The target was the phage head-tail joining protein from Rhodobacterales.

Target sequence: MSFTIDELRLLKAAYASGVLEVRYDGKVTRYDDGPALLRRIRVVEAELAKEAGQDEPSSLRVTYVGFDRA

Starting minibinder sequence: SNPKRLIFELSPGNVLRIRAADREQVAILRRWADDILASGAFSGDEVRAIRVEQGDDAVTITSSTSSELLLRLLDFIAARVRQ

Here is the predicted structure of the unmutated complex.
């Protein structure tokens, strides 16, 4: 299932505030704790990075996870 | 006291809903949204593109232009909840 930047932004806002239930486009998800929500965020980030790489067909393109370095 | 046990909901059509456990918490969320919109964090045109409605169990925030405006507002609200 593909993801969107909007969903990622929503999940990050939830994580930052300690909110553990998120609803996006009718899909309801509940997380046991912050670490579970963070794991979901990382999956969504990876999928979006993969989709962005597919939009730039370069044999040498490597998407480094630079947002973890800030 | 900060609202707790919230639900963040983003729906098609640029609709952001923040659900809370009781009416007191909803009122706090409404006040925060109003304060943030009055703070200068958004331009006058951006503020005019946002509508805030207070319901029984949620604050509903809509935008005539984009979900980005709603998510920016949500970031400010989330920061206050964290405190």
């Amino acid at each position: 299932m593909s993801f969107t930047i909007d969903e990622l932004r929503l999940l990050k806002a939830a994580y930052a505030s300690g909110v553990l239930e998120v609803r996006y486009d009718g899909k309801v998800t509940r997380y046991d704790d912050g670490p579970a929500l963070l794991r979901r965020i990382r999956v969504v980030e990876a999928e979006l990075a993969k989709e962005a790489g597919q939009d730039e067909p370069s044999s040498l393109r490597v998407t480094y996870v630079g947002f973890d370095r800030a | 006291s900060n609202p707790k046990r919230l639900i963040f909901e983003l729906s098609p059509g640029n609709v952001l809903r923040i659900r809370a456990a009781d009416r007191e918490q909803v009122a706090i969320l409404r006040r925060w949204a109003d304060d943030i919109l009055a703070s200068g964090a958004f331009s006058g045109d951006e503020v005019r593109a946002i509508r805030v409605e207070q319901g029984d169990d949620a604050v509903t925030i809509t935008s005539s232009t984009s979900s980005e405006l709603l998510l920016r507002l949500l970031d400010f609200i989330a920061a206050r909840v964290r405190q």

All structures and outcomes described here are computed predictions, plausible but not checked by experiment.

## Mutant 1: position 81

The edit Val81 to Ile, in the binder's third helix, was expected to help. Both side chains rested against target Ser17, so no new contact explained the gain, though the extra carbon of isoleucine may have improved the fit. This mutant became the parent sequence, the design on which further edits were made.

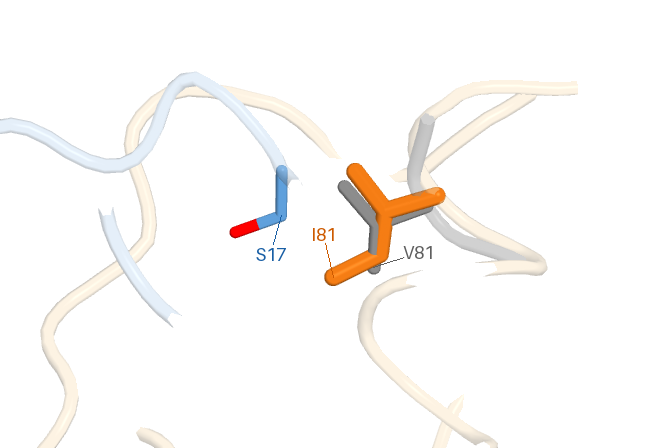
Val81 to Ile beside target Ser17, with the old side chain in gray, the new one in orange and the target in blue. Here and below, any dashes link polar atoms that lie close in one sampled model; a bond that most other predictions lack is treated as absent in the text.

## Mutant 2: positions 8 and 75

Together, Phe8 to Leu and Asp75 to Trp were expected to hurt badly. In the binder's first strand, Leu8 kept the backbone hydrogen bonds to target Glu21 and Arg23 and the packing with Ala14 and Val19, but traded target Ala13 for Leu10. In the third helix, Trp75 lay against target Ala13 and Ala16 at the cost of a salt bridge to Arg9. Either the missing phenyl ring or the new helix bulk could have been responsible, and neither edit was kept.

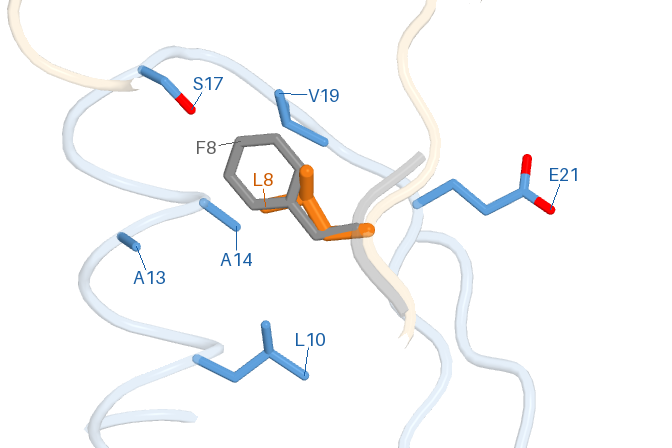
Phe8 to Leu among target Leu10, Ala13, Ala14 and Val19.

## Mutant 3: positions 9, 68 and 72

This mutant combined Glu9 to Tyr, Glu68 to Trp and Arg72 to Met, and was expected to hurt severely. In the parent sequence, Glu9 lay against target Arg23 and Glu68 formed a salt bridge with target Arg9, which binder Arg72 only grazed. The mutant could not be placed reliably on the target. Removing two acids beside target arginines was a plausible cause.

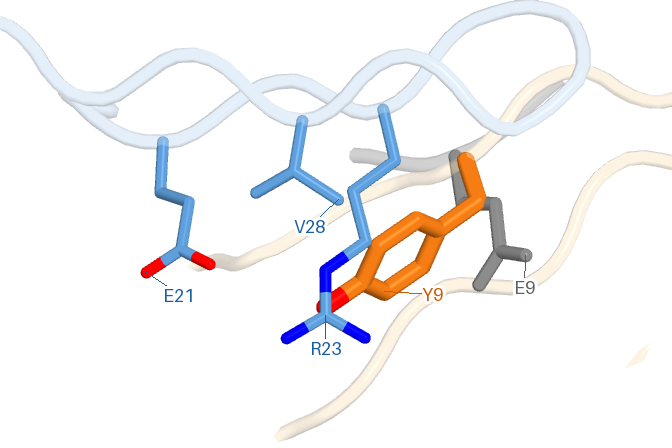
Glu9 to Tyr, overlaid on the parent's pose near target Glu21, Arg23 and Val28.

## Mutant 4: positions 10 and 19

Changing binder Leu10 to Gln and Arg19 to Tyr was expected to hurt. The leucine, in the first strand, had nestled among target Asp6, Leu10 and Tyr24. Glutamine kept the Tyr24 contact and the backbone bonds to target Arg23 and Asp25, and hydrogen-bonded to Asp6, but its polar amide may have suited this partly greasy site poorly. In the second strand, Tyr19 removed a positive charge near target Arg23 while making little contact itself.

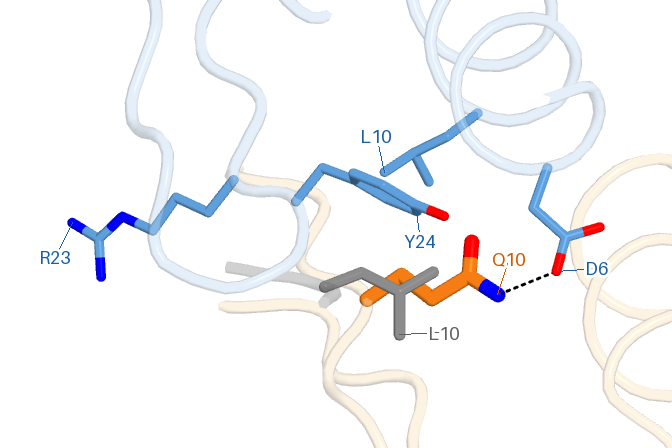
Binder Leu10 to Gln, with target Asp6, Leu10, Arg23 and Tyr24.

## Mutant 5: positions 10, 74 and 78

Binder Leu10 to Met, Leu74 to Met and Ala78 to Ser were jointly expected to hurt a great deal. No dependable complex emerged, leaving the new contacts unknown. Leu74 and Ala78, one turn apart in the third helix, had both covered target Ala13. A more flexible chain and a hydroxyl might have spoiled that nonpolar fit, although the strand edit beside target Tyr24 could not be judged separately.

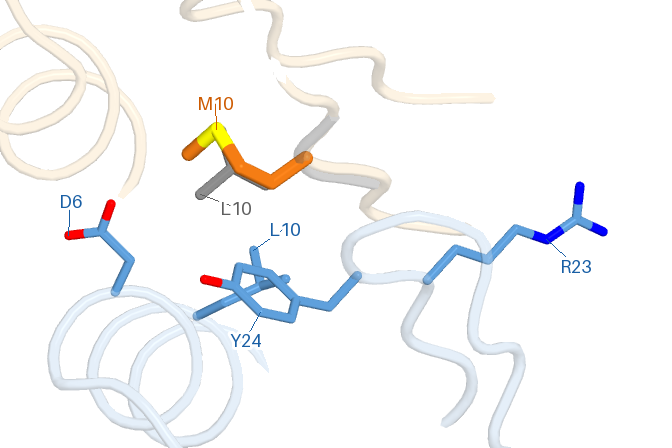
Binder Leu10 to Met, overlaid on the parent's pose with target Asp6, Leu10, Arg23 and Tyr24.

## Mutant 6: positions 6, 10 and 81

A binder carrying Leu6 to Met, Leu10 to Phe and Ile81 to Arg came next, and the combination was expected to hurt. Met6 still met target Val19, and Arg81 stayed against target Ser17, adding a hydrogen bond to its backbone. Phe10 preserved the strand pairing and touched target Leu10 and Tyr24, but not Asp6. Binder Leu71 also lost contact with target Leu10, suggesting that the larger ring may have crowded the helix.

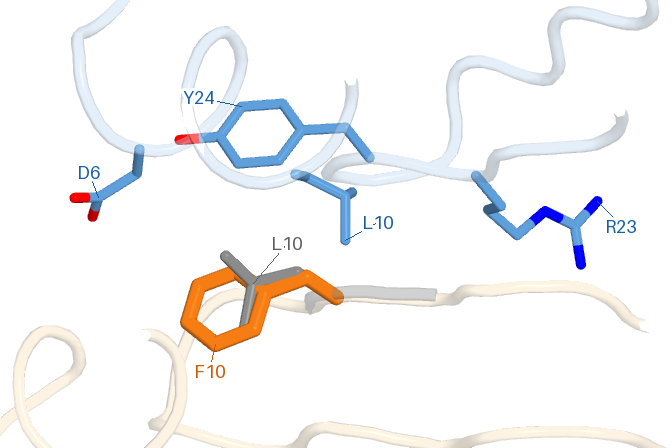
Binder Leu10 to Phe among target Asp6, Leu10, Arg23 and Tyr24.

## Mutant 7: positions 2, 7 and 12

Asn2 to Pro, Ile7 to Ala and Pro12 to Lys were expected to make little net difference. Position 2 had no lasting contact either way. Ala7 still touched target Glu21 but no longer reached Arg23, while Lys12 replaced proline's packing against target Asp25 with a backbone hydrogen bond. Binder Arg19 exchanged its closeness to target Arg23 for a salt bridge with Glu21. Gains and losses may have cancelled, and the parent sequence stayed as it was.

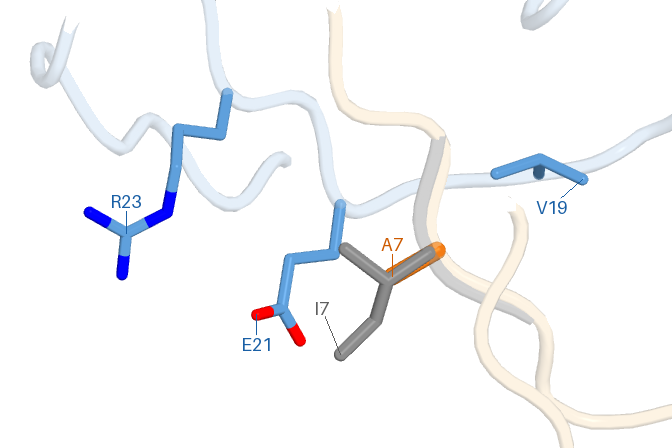
Ile7 to Ala beside target Val19, Glu21 and Arg23.

## Mutant 8: positions 10 and 68

Pairing binder Leu10 to Met with Glu68 to Asp was expected to help. Met10 retained the backbone bonds to target Arg23 and Asp25 and the packing with Tyr24, but gave up target Asp6 and Leu10. The shorter Asp68 kept the salt bridge to target Arg9, while binder Asp75 lost its own. These contacts did not explain the gain or show which edit produced it. Both entered the parent sequence, and the tolerance of Met10 shifted suspicion in mutant 5 toward the helix edits.

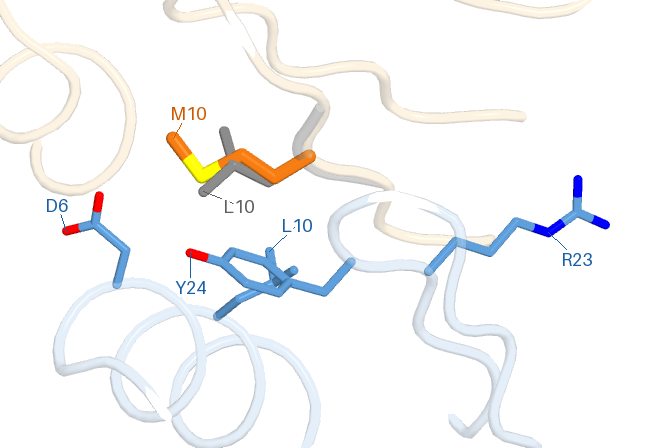
Binder Leu10 to Met, with target Asp6, Leu10, Arg23 and Tyr24.

## Mutant 9: positions 2, 12 and 22

Three loop edits, Asn2 to Pro, Pro12 to Lys and Asp22 to Glu, were expected to help. Positions 2 and 22 made no persistent contact before or after, and Lys12 leaned on target Asp25 as proline had. A positive charge near that acid may have been useful, but no salt bridge appeared and the cause remained uncertain. All three edits were carried forward.

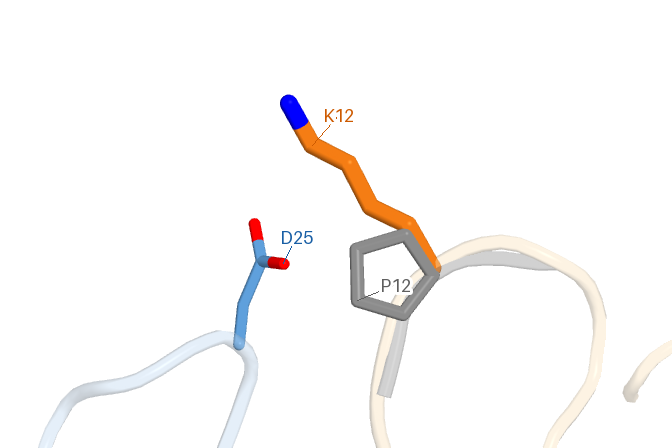
Pro12 to Lys next to target Asp25.

## Mutant 10: position 7

On its own, Ile7 to Leu was expected to hurt. Isoleucine had spanned target Glu21 and Arg23, whereas leucine reached only Glu21. Side chains that branch next to the backbone favor strands, so isoleucine may have offered both a better shape and a steadier strand. Alanine had lost the same contact in mutant 7 without a net penalty, perhaps because the accompanying changes compensated.

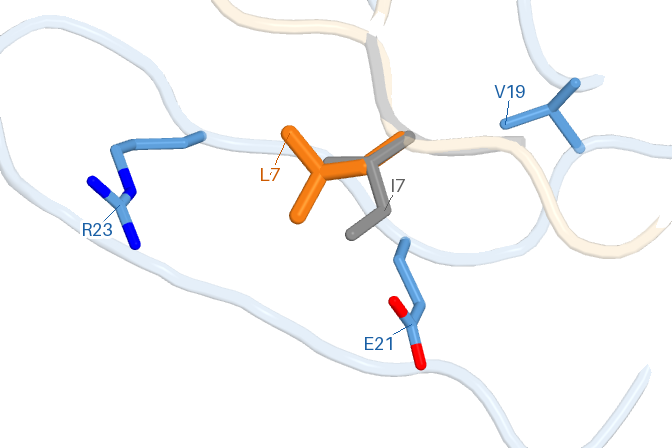
Ile7 to Leu beside target Val19, Glu21 and Arg23.

## Mutant 11: position 74

The single helix edit Leu74 to Asn was expected to hurt. Leucine had sat against target Ala13, while asparagine only brushed that residue and target Leu10. Neither target side chain can hydrogen-bond with an amide, so the edit probably surrendered hydrophobic packing for nothing in return.

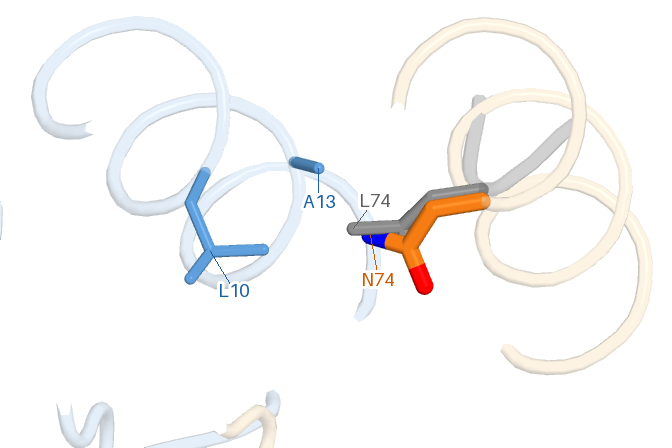
Leu74 to Asn, with target Leu10 and Ala13.

## Mutant 12: positions 6, 74 and 82

As a group, Leu6 to Ala, Leu74 to Met and Arg82 to Lys were expected to hurt greatly. The binder had no well-defined position on the target. Arg82 had only skimmed target Ala16, so the likelier causes were the edits to the two leucines that had covered target Val19 and Ala13. Met74 had also been present in mutant 5, but in neither case was it alone.

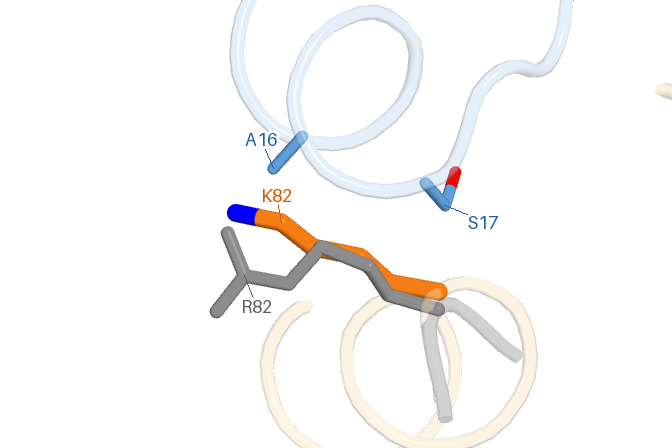
Arg82 to Lys, overlaid on the parent's pose near target Ala16 and Ser17.

## Mutant 13: positions 7 and 68

Ile7 to Glu came with Asp68 to Trp, a pairing expected to hurt severely. Without a trustworthy modelled complex, only the old contacts offered clues. Glutamate would have put a negative charge where isoleucine had touched target Glu21 and Arg23, and tryptophan could not have maintained the salt bridge to target Arg9. Mutant 3 had likewise lost the acid at position 68.

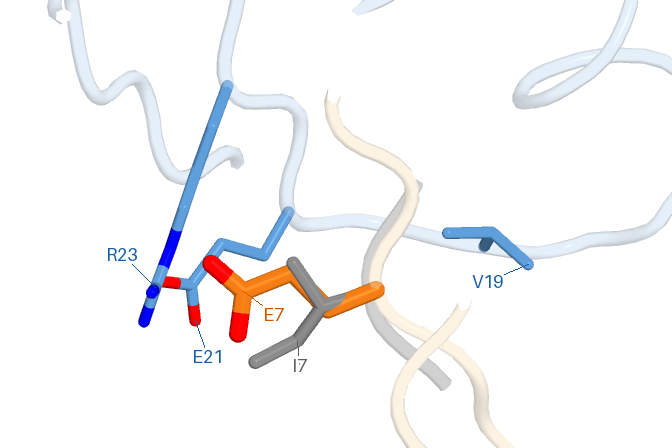
Ile7 to Glu, overlaid on the parent's pose with target Val19, Glu21 and Arg23.

## Mutant 14: positions 7, 12 and 74

The edits Ile7 to Arg, Lys12 to Tyr and Leu74 to Ser were expected to hurt badly, and the binder's placement became uncertain. Arg7 might have repelled target Arg23, and Tyr12 removed the positive charge beside target Asp25. Ser74 offered a small polar group where leucine had covered target Ala13, echoing mutant 11. Their shares of the loss could not be separated.

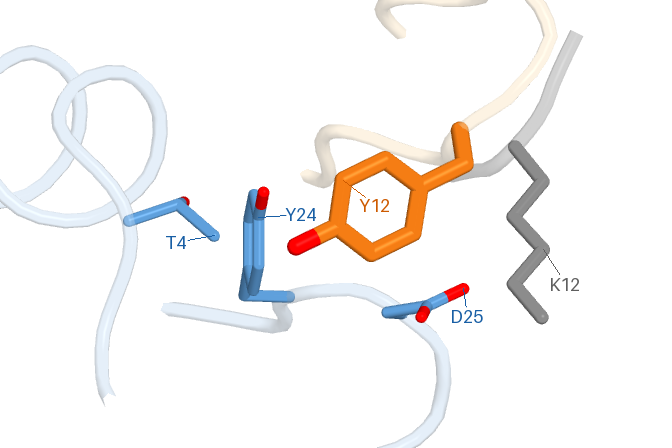
Lys12 to Tyr, overlaid on the parent's pose near target Thr4, Tyr24 and Asp25.

## Mutant 15: positions 7, 74 and 75

Combining Ile7 to Phe, Leu74 to Val and Asp75 to Gln was expected to hurt a great deal. No convincing arrangement of the two chains was found. By then Asp75 made only glancing contact with target Arg9 and Ala13, which pointed toward the other edits. Phenylalanine may have fitted poorly across target Glu21 and Arg23, while valine, shorter than leucine and less suited to helices, may have fallen short of Ala13.

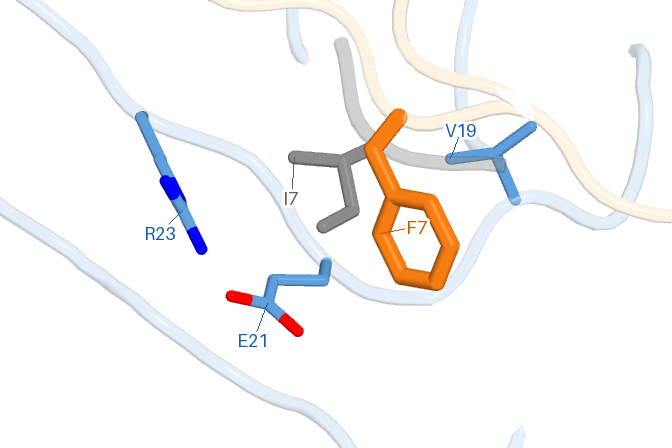
Ile7 to Phe, overlaid on the parent's pose beside target Val19, Glu21 and Arg23.

## Mutant 16: position 6

Leu6 to Glu, in the loop before the first strand, was expected to hurt severely. Leucine had lain against target Val19, and this one edit left the binder without a reliable placement. A carboxylate is costly to remove from water and gains little from a valine neighbor, which suggested that the position needed a nonpolar side chain.

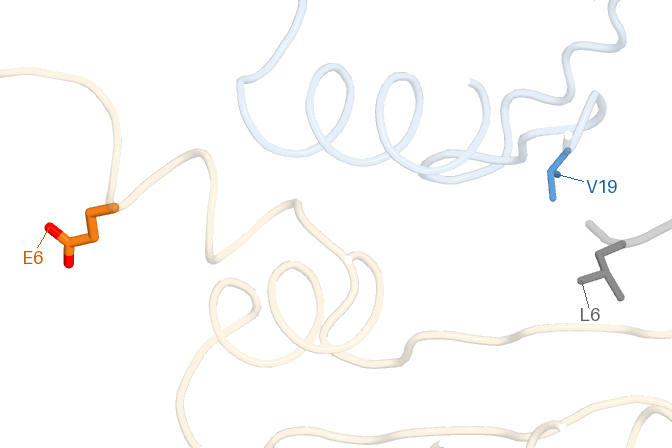
Leu6 to Glu, overlaid on the parent's pose next to target Val19.

## Mutant 17: positions 10 and 74

Met10 to Gln and Leu74 to Phe, made together, were expected to hurt greatly. The complex was too uncertain to reveal new contacts. As in mutant 4, glutamine replaced a nonpolar neighbor of target Tyr24, and phenylalanine may have been too bulky for the space over target Ala13. Either edit, or both, could have driven the loss.

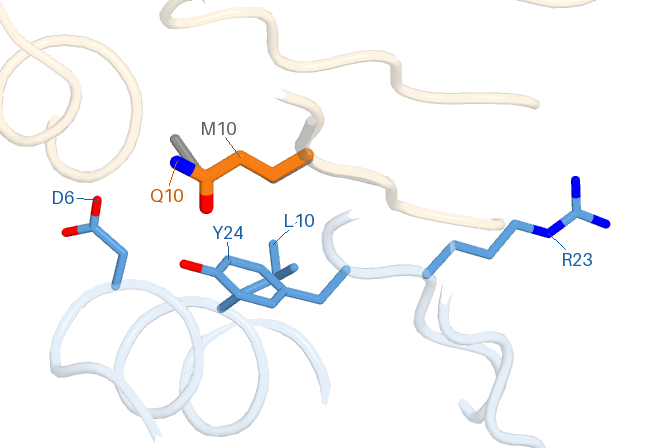
Met10 to Gln, overlaid on the parent's pose with target Asp6, Leu10, Arg23 and Tyr24.

## Mutant 18: position 68

By itself, Asp68 to Leu was expected to hurt badly. The salt bridge to target Arg9 gave way to a faint contact with leucine, which is similar in shape but uncharged. Binder Asp75 regained its bridge to Arg9 without making up the loss. This implied that the acid's location mattered, and it supported the reading of mutants 3 and 13.

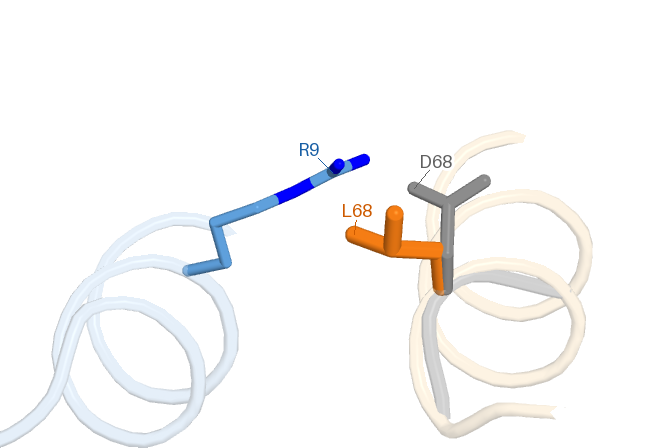
Asp68 to Leu beside target Arg9.

## Mutant 19: position 12

The loop edit Lys12 to Thr was expected to hurt. Lysine had simply rested against target Asp25, whereas threonine hydrogen-bonded to it through both backbone and side chain. The contacts alone therefore did not explain the result, though the new bonds may have been worth less than lysine's charge. Lys12 was retained.

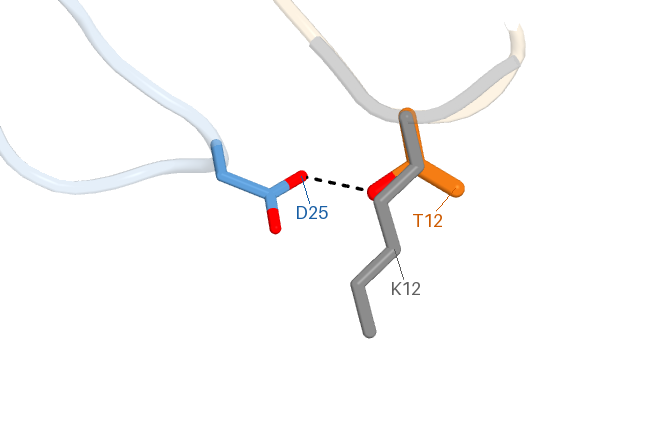
Lys12 to Thr next to target Asp25.

## The resulting design

Mutant 9 was the best design overall. It carried Asn2 to Pro, Leu10 to Met, Pro12 to Lys, Asp22 to Glu, Glu68 to Asp and Val81 to Ile. Together these edits were expected to help greatly relative to the start, and the interface was predicted with confidence.

Final minibinder sequence: SPPKRLIFEMSKGNVLRIRAAEREQVAILRRWADDILASGAFSGDEVRAIRVEQGDDAVTITSSTSSDLLLRLLDFIAARIRQ

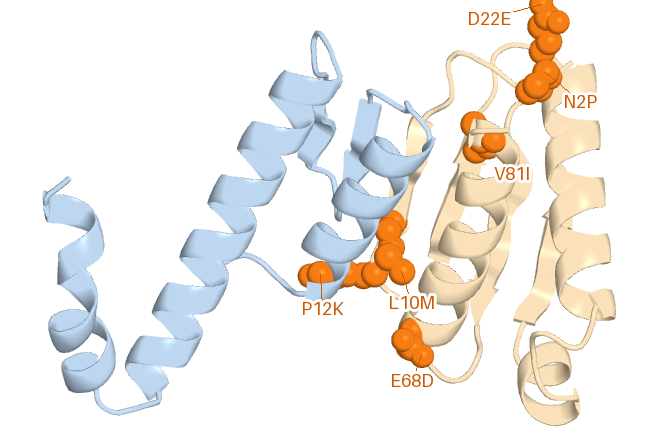
The whole final complex, with the target in pale blue, the binder in pale orange and side chains that differ from the start as orange spheres.

## What the target wanted

The predictions favored a binder strand paired with the backbone of target Glu21, Arg23 and Asp25, and lined with nonpolar side chains. Binder Leu6 covered target Val19, Ile7 spanned target Glu21 and Arg23, and Phe8 lay over target Leu10, Ala13, Ala14 and Val19. Binder Met10 met target Tyr24, with Glu9 beside target Arg23 and Lys12 beside target Asp25. Single edits supported the choices at binder positions 6, 7 and 12, while those at 8, 9 and 10 rested on combined edits.

On the third helix, the predictions favored an acid at position 68 facing target Arg9, leucine at 74 against target Ala13, and isoleucine over valine at 81 against target Ser17. Binder Ser67 hydrogen-bonded to target Asp6, and Leu71 sat among target Asp6, Arg9 and Leu10, but neither was varied.

The clearest things to avoid were a negative charge at binder position 6 and loss of the acid at 68, followed by leucine at 7, threonine at 12 and asparagine at 74. Every mutant that replaced Leu74 or put glutamine at 10 was expected to hurt, and extra hydrogen bonds were no guarantee of better predicted binding.